Substitutions in a minibinder designed against Ruminobacter YebG

The site on the YebG protein from Ruminobacter posed a mixed chemical problem. It combined β-strands, whose backbone groups need hydrogen-bond partners, with helices where nonpolar side chains lie among many charged ones. A binder had to cover the nonpolar patches without stranding polar groups away from water. All structures and binding changes described here came from a computational model, and none was measured.

Target sequence: MKRTIEVEYILKDEEGKEVARFQDIEEARKYDRMLDAADGIFSLFSSIKELDGVKENIKDEISFQIARHSEEIMEILGRISSRKKSSKKKAEAETAEASEKTPSEQ

Starting binder sequence: QRREAEERYRRGYEAYRAQRRARGGRGVRLREPHMLIFISKEASAAEIRRAVRLARRNGAELYLRDGDRVRRLSPEEFERYARRLERQ

Folding the sequences together gives this model.
């Protein structure tokens, strides 16, 4: 594999420090959205008084894991409707990739 | 693959979280990823010119890669380098 020109994409904080880097811009954008989701989930946990006894670093880790596995979490939560047919993880993977090329005929 | 991606994601999140806590606030926001372009010593003049054009469009930083060494150069420095390659 020969590469004379390589492109990388980095996410920086407001002070210019690197947070993460990727070779694919869509992966970088997806990661940024994941960070936003983790922040939102952490805020939700902070508003739930029954969780006040949970250490903050544990809330952070759980928030990260939920955001990291959001498609699987959404599939599990979809079972609450009880009408959801069981489906293969293949459809879940397609949905994640297709967000870039939306096959909206689902 | 998934192991490498998982470790990269975790390390980045932990760094992000640490920066967020150090700043006393929520969220460190980047609207667009910052582009870096690494140009090998083996690149042709045409490839270099394309990379410089891409860098100017995107505000990217340009680097000359020589093995493990990386050195930042300006678009103008790379354009001169490309011209030298064509003249020999």

The 88-residue binder laid its first helix across the target's helices and paired its first strand with the target's N-terminal strand, with a long loop between the two. Each mutant was built on and compared with the reference, the best design at that point. All substitutions were in the binder, and residues belong to the binder unless assigned to the target.

Mutant 1. With alanine in place of Gly27, glutamine in place of His34, alanine in place of Ser40 and aspartate in place of Glu47, the binder was predicted to hold the target more tightly than the starting design did. In the first strand, Gln34 kept the backbone bond to target Ile10 and added contact with target Lys12, while Ala40 preserved the pairing with target Thr4. Asp47, in the second helix, gave up a hydrogen bond to that threonine, and loop residue 27 remained peripheral. No single substitution could be credited, and all four entered the new reference.

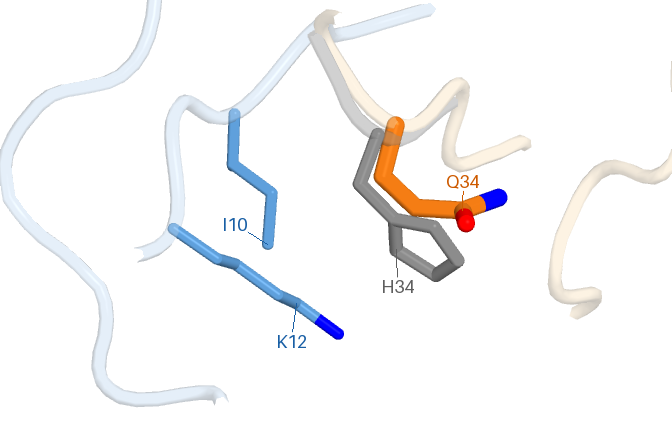
Glutamine in place of His34 beside target Ile10 and Lys12, with the old side chain gray, the new one orange and target residues blue. Dashes in these pictures mark polar contacts in a single prediction; the text follows the consensus of the predictions, so the two can differ.

Mutant 2. The model estimated that aspartate in place of Tyr16, with alanine in place of Glu42, diminished binding. From the first helix, Tyr16 had rested against target Leu35 and hydrogen-bonded to target Asp39. The short, acidic aspartate did neither and was probably ill suited to an acidic neighbor. Loop residue 42 lost only a marginal contact. The binder also shifted on the target, and the reference was retained.

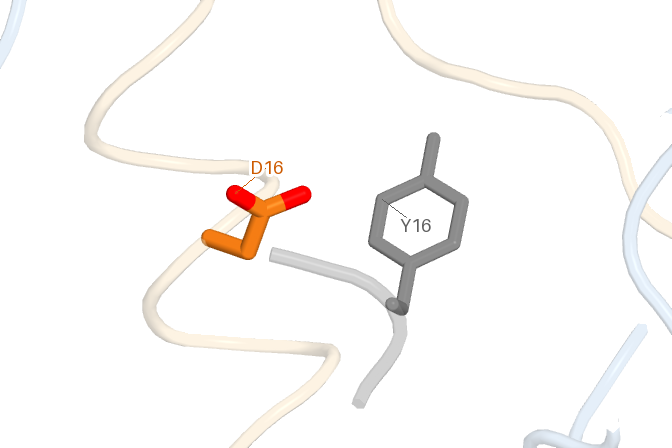
Aspartate in place of Tyr16, with the old binder overlaid on the new pose and no target residue near enough to be drawn.

Mutant 3. Given asparagine in place of Ala15 and leucine in place of Phe38, affinity was expected to increase. Ala15, in the first helix, had only grazed target Val19, whereas the asparagine amide reached its backbone and formed a hydrogen bond. Leu38 reproduced the strand contacts of phenylalanine with target Glu6 and Glu8. The new bond was the likelier source of the gain, although it was not tested alone. This mutant became the reference.

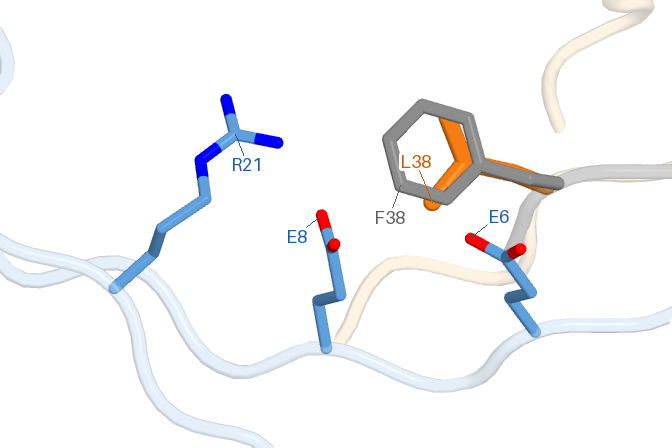
Leucine in place of Phe38, with target Glu6, Glu8 and Arg21.

Mutant 4. With phenylalanine in place of Arg8, glutamate in place of Arg29, glutamine in place of Arg31 and alanine in place of Arg65, the modelled hold was looser than that of the reference. Salt bridges from Arg8 to target Glu27 and from Arg65, in the second strand, to target Glu6 disappeared. In the loop, Glu29 brought a like charge near target Glu14, and Gln31 lost a hydrogen bond to that residue's backbone. Stripping positive charge from beside these acidic groups plausibly explained the decline, and the substitutions were dropped.

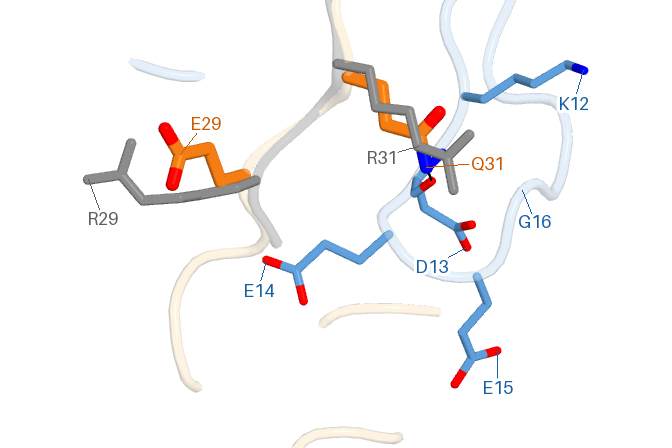
Glutamine in place of Arg31 and glutamate in place of Arg29, along target Lys12 to Gly16.

Mutant 5. By the model's estimate, glutamate in place of Arg10, arginine in place of Tyr13, alanine in place of Gln19 and phenylalanine in place of Leu38 left binding essentially unchanged. Position 10 lost its salt bridge to target Glu61, but Arg13 and Arg17 each formed one, which may have compensated. Arg13 stayed against target Phe64 while losing the tyrosine's contacts with target Leu35, Ala38 and Asp60. Ala19 lost a hydrogen bond to the backbone of target Glu18, and Phe38 behaved like leucine. The reference stood.

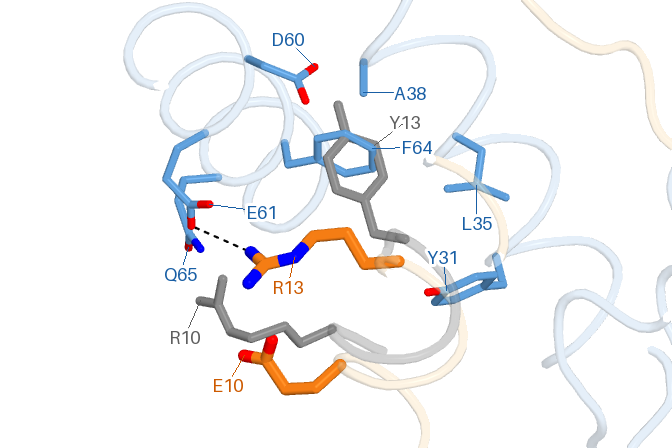
Arginine in place of Tyr13 and glutamate in place of Arg10, with target residues including Tyr31, Asp60, Glu61 and Phe64.

Mutant 6. For glutamine in place of Glu6 and aspartate in place of Tyr16, predicted affinity fell sharply. Asp16 again lost target Leu35 and Asp39, and the binder again moved. Gln6, early in the first helix, now met target Arg21, but Tyr9 lost its contacts with target Glu27 and Tyr31. Together with mutant 2, this suggested that Tyr16 helped seat the helix. Neither substitution was kept.

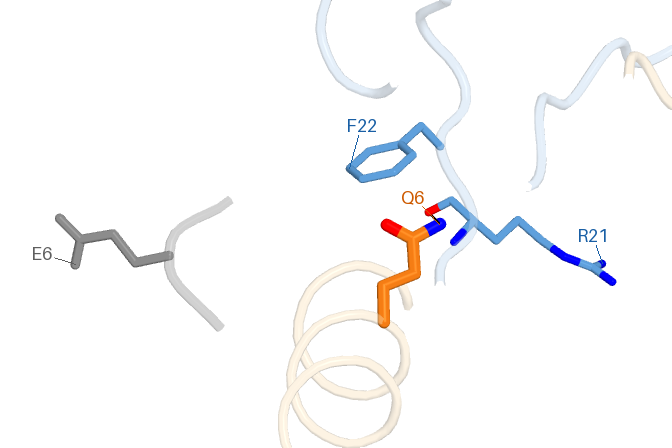
Glutamine in place of Glu6 near target Arg21 and Phe22, with the old binder overlaid on the new pose.

Mutant 7. With phenylalanine in place of Tyr13, tyrosine in place of Arg29, phenylalanine in place of Leu38 and alanine in place of Leu54, the binder was predicted to hold about as tightly as the reference. Lacking the hydroxyl, Phe13 could not hydrogen-bond to target Asp60, yet it lay against that residue and target Phe64. Positions 29 and 38 kept their contacts, and Leu54, in the second helix, had only brushed target Val7. The hydroxyl thus appeared dispensable, but the reference was unchanged.

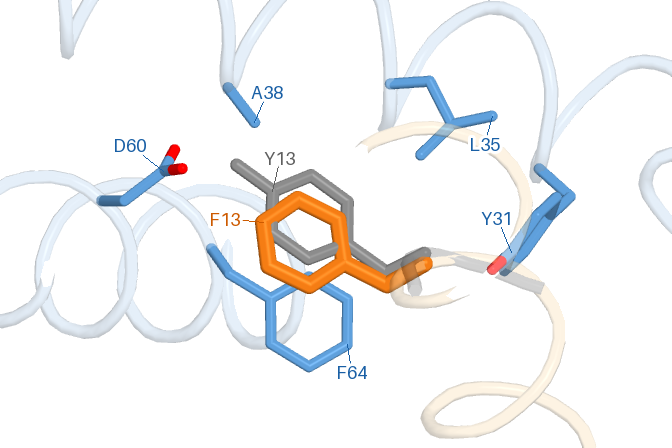
Phenylalanine in place of Tyr13, with target Tyr31, Leu35, Ala38, Asp60 and Phe64.

Mutant 8. The model estimated that alanine in place of Gln19, with glutamate in place of Ala22, boosted binding. Near the end of the first helix, Ala22 had made no lasting contact, whereas glutamate formed a salt bridge with target Lys17, despite lying near target Glu15. Ala19 gave up the hydrogen bond to the backbone of target Glu18, and Leu30 regained contact with target Val19. The new charge pair may have outweighed the repulsion and the lost bond. Both substitutions were carried into the reference.

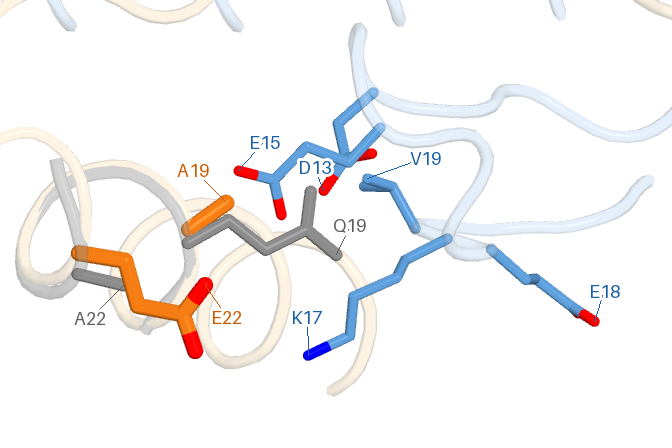
Alanine in place of Gln19 and glutamate in place of Ala22, with target residues including Asp13, Glu15 and Lys17.

Mutant 9. Given histidine in place of Leu38 and valine in place of Ile39, affinity was expected to stay level. His38 kept the backbone pairing with target Glu6 and added a hydrogen bond to target Glu8, while the shorter Val39 lost contact with target Ile5. These changes along the strand either offset each other or mattered little. The reference was retained.

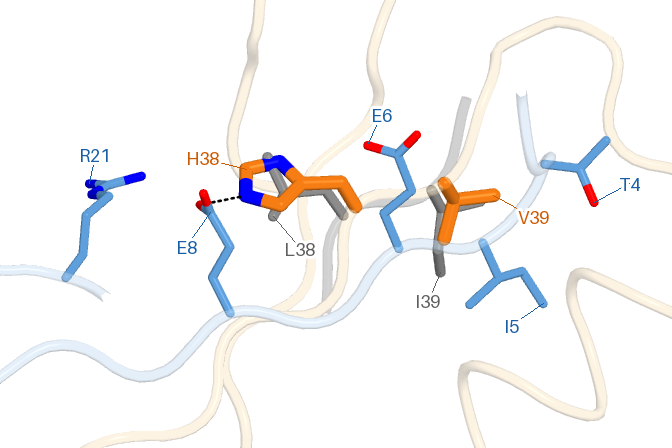
Histidine in place of Leu38 and valine in place of Ile39, with target residues including Ile5, Glu6 and Glu8.

Mutant 10. With serine in place of Tyr9 and tyrosine in place of Arg20, the predicted hold was far looser than that of the reference. Tyr9 had nestled against target Phe22, Tyr31 and Met34 and hydrogen-bonded to target Glu27. The much smaller serine kept only a backbone hydrogen bond to target Tyr31. Further along the helix, neutral Tyr20 could not replace the arginine's salt bridges to target Asp39 and Asp60, although Arg17 and Arg21 picked up those partners. Either loss could have been costly, and the mutant was discarded.

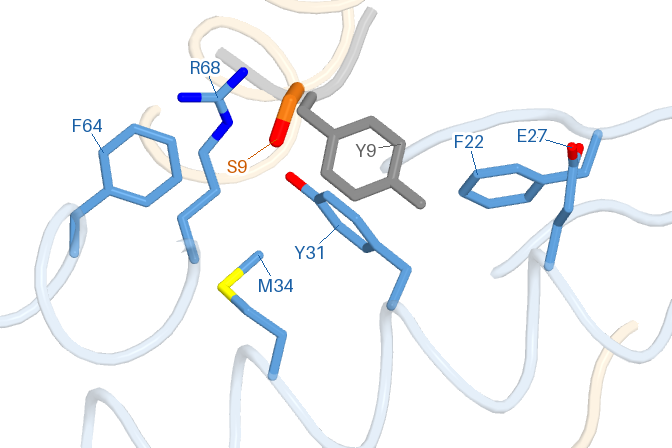
Serine in place of Tyr9, with target residues including Phe22, Glu27, Tyr31 and Met34.

Mutant 11. According to the model, phenylalanine in place of Leu30, with serine in place of Ala40, diminished binding. Leu30 had reached from the loop to target Leu11, Asp13, Val19 and Asp32. The larger ring also touched target Lys12 and Leu35, but neighboring Arg31 lost hydrogen bonds to the backbone of target Lys12 and Asp13. Since Ser40 kept the contacts of alanine, displacement of the loop by the ring seemed the likelier cause. The reference stood.

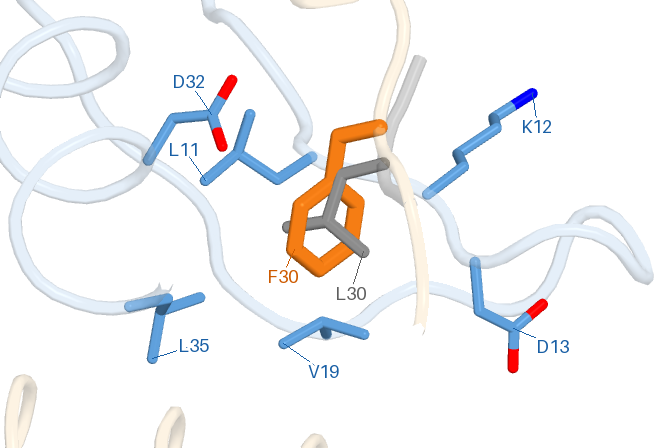
Phenylalanine in place of Leu30, with target residues including Leu11, Lys12, Asp13 and Val19.

Mutant 12. For phenylalanine in place of Leu30 and leucine in place of Asp47, computed affinity decreased greatly. Phe30 again widened its own contacts while Arg31 lost its backbone pairing with target Lys12, and Arg20 also lost its salt bridge to target Asp60. Leu47 touched target Ile5 as aspartate had, so the contacts did not fully explain the size of the drop. Neither substitution was adopted.

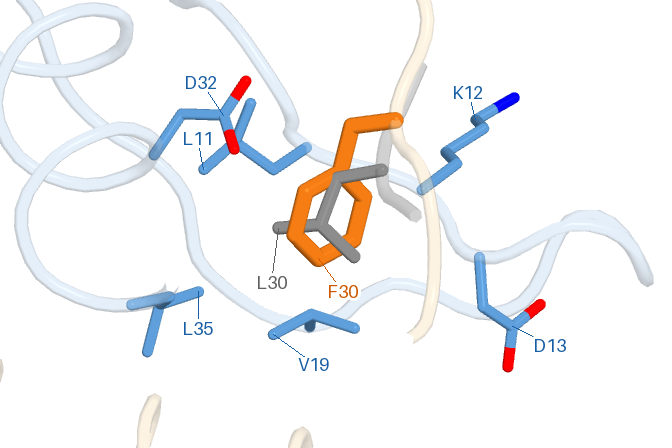
Phenylalanine in place of Leu30, with target residues including Lys12, Asp32 and Leu35.

Mutant 13. With alanine in place of Gly12, isoleucine in place of Pro33, glutamine in place of Met35 and histidine in place of Leu38, the binder was predicted to hold much more loosely than the reference. Ala12 put a methyl group against target Ala20 and Tyr31, and Tyr9 lost contact with target Phe22, possibly because the helix was nudged aside. Ile33 exchanged target Leu11 for target Tyr9 and removed the proline's rigidity just before the strand. Gln35 hydrogen-bonded to target Tyr9 but placed a polar amide beside target Val7. His38 behaved as in mutant 9, which cast suspicion on the other three. The reference was retained.

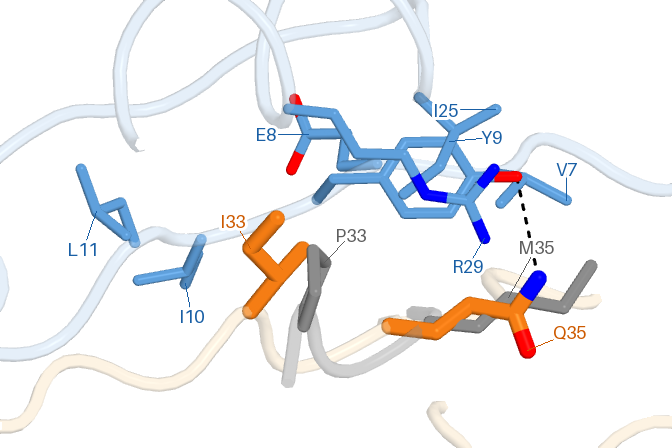
Isoleucine in place of Pro33 and glutamine in place of Met35, with target residues including Val7, Tyr9, Leu11 and Ile25.

Mutant 14. The model estimated that phenylalanine in place of Tyr13, with asparagine in place of Ala43, did not appreciably change binding. Phe13 again lost hydrogen bonding to target Asp60 while staying against target Phe64. Loop residue Asn43 bonded to the backbone of target Thr4, but Ile39 and Asp47 lost contact with target Ile5, perhaps cancelling any benefit. The mutant was not carried forward.

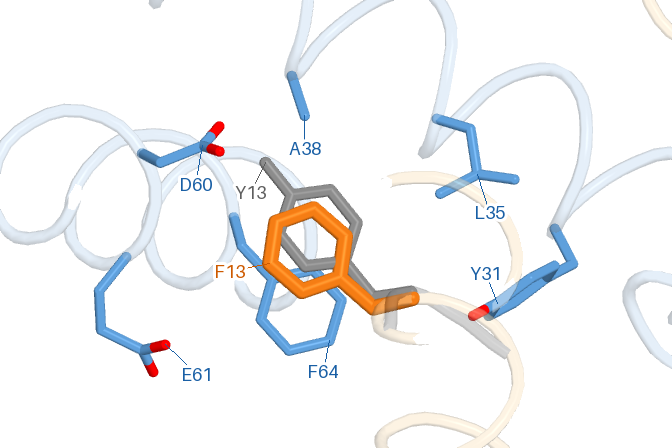
Phenylalanine in place of Tyr13, with target residues including Tyr31, Asp60 and Phe64.

Mutant 15. Given leucine in place of Tyr16, lysine in place of Glu32, glutamine in place of Ala43 and lysine in place of Arg65, affinity was expected to fall steeply. Leu16 still touched target Leu35 but had no hydroxyl to offer target Asp39. The charge reversal at loop position 32 abolished a salt bridge with target Arg29. Lys65 preserved the bridge to target Glu6, and Gln43 bonded to the backbone of target Thr4, so positions 16 and 32 were the more probable causes. The reference stood.

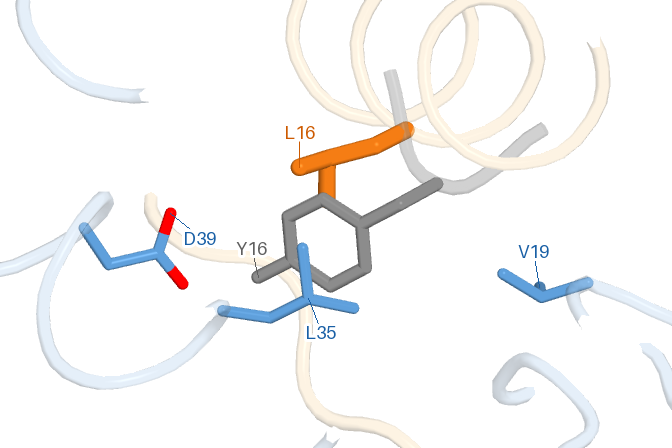
Leucine in place of Tyr16, with target Val19, Leu35 and Asp39.

Mutant 16. With isoleucine in place of Tyr13 and tryptophan in place of Pro33, the modelled hold was far looser than that of the reference. Ile13 stayed against target Phe64 but lost target Leu35 and Asp60. The bulky Trp33 gained target Tyr9 and lost target Arg29, which also lost its salt bridge with Glu32. Position 13 had tolerated other side chains, so distortion of the loop was a reasonable inference, although isoleucine could not be excluded. Both substitutions were dropped.

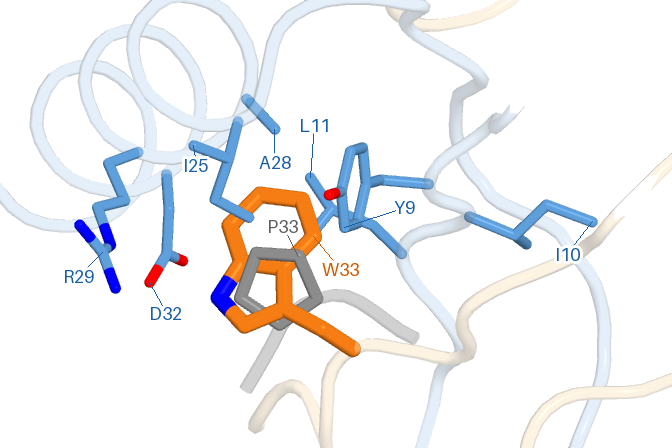
Tryptophan in place of Pro33, with target residues including Tyr9, Leu11, Ile25, Ala28 and Arg29.

Mutant 17. By the model's estimate, alanine in place of Asn15, aspartate in place of Leu30, tyrosine in place of Gln34 and arginine in place of Leu38 greatly diminished binding. Ala15 lost the hydrogen bond to target Val19. Asp30, a charged group where leucine had met nonpolar and acidic target residues, lost those contacts, and Arg31 came away from the backbone of target Lys12 to Glu14. Tyr34 added contact with target Ile10, and Arg38 formed a salt bridge with target Glu8 but approached the like charge of target Arg21. The losses probably outweighed these additions, and the reference was retained.

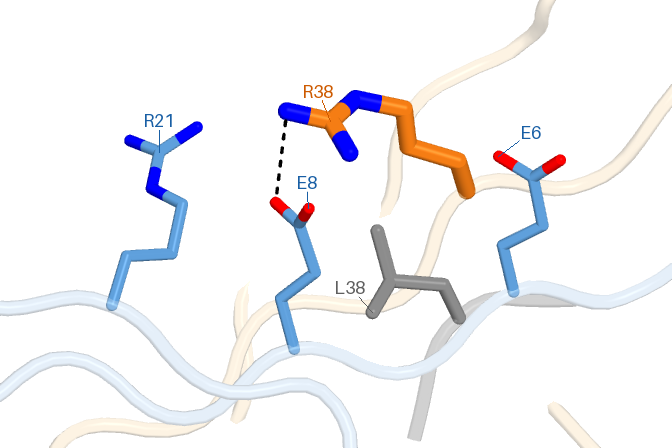
Arginine in place of Leu38, with target Glu6, Glu8 and Arg21.

The best design overall was mutant 8, which also carried the substitutions of mutants 1 and 3. It had a confidently modelled interface and was predicted to bind far better than the starting design.

Final binder sequence: QRREAEERYRRGYENYRAARRERGGRAVRLREPQMLILIAKEASAADIRRAVRLARRNGAELYLRDGDRVRRLSPEEFERYARRLERQ

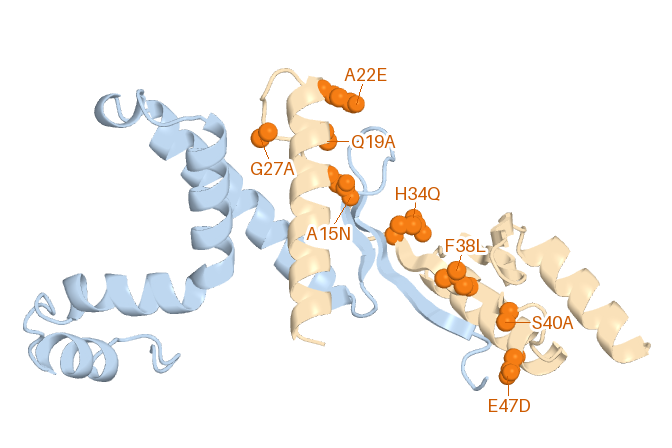
The whole final complex, with the target pale blue, the binder pale orange and side chains that differ from the start shown as orange spheres.

Because substitutions were always made in groups, the preferences of individual positions remained inferences. In the first helix, the predictions favored tyrosine at position 9 for the target's Phe22, Tyr31 and Met34 patch, and tyrosine at 16 to span target Leu35 and Asp39. Position 13 accepted tyrosine, phenylalanine or arginine against target Phe64, and position 12 appeared best left as glycine. Asn15 supplied a bond to the target backbone. Complementary charges were favored around these residues: arginines at 8, 20 and 65 facing target carboxylates, and glutamates at 22 and 32 facing target Lys17 and Arg29.

In the loop, the predictions favored a medium-sized nonpolar side chain at 30, proline at 33 and intact bonds from Arg31 to the target backbone. The first strand paired through the backbone at positions 34, 36, 38 and 40, with nonpolar Met35 against target Val7 and latitude for leucine, phenylalanine or histidine at 38. The predictions argued against replacing Tyr9 or Tyr16 with smaller residues, putting a ring or an acid at 30, replacing Pro33 or placing like charges together without a compensating partner. Added contacts were no advantage when they came at the expense of the loop's backbone hydrogen bonds.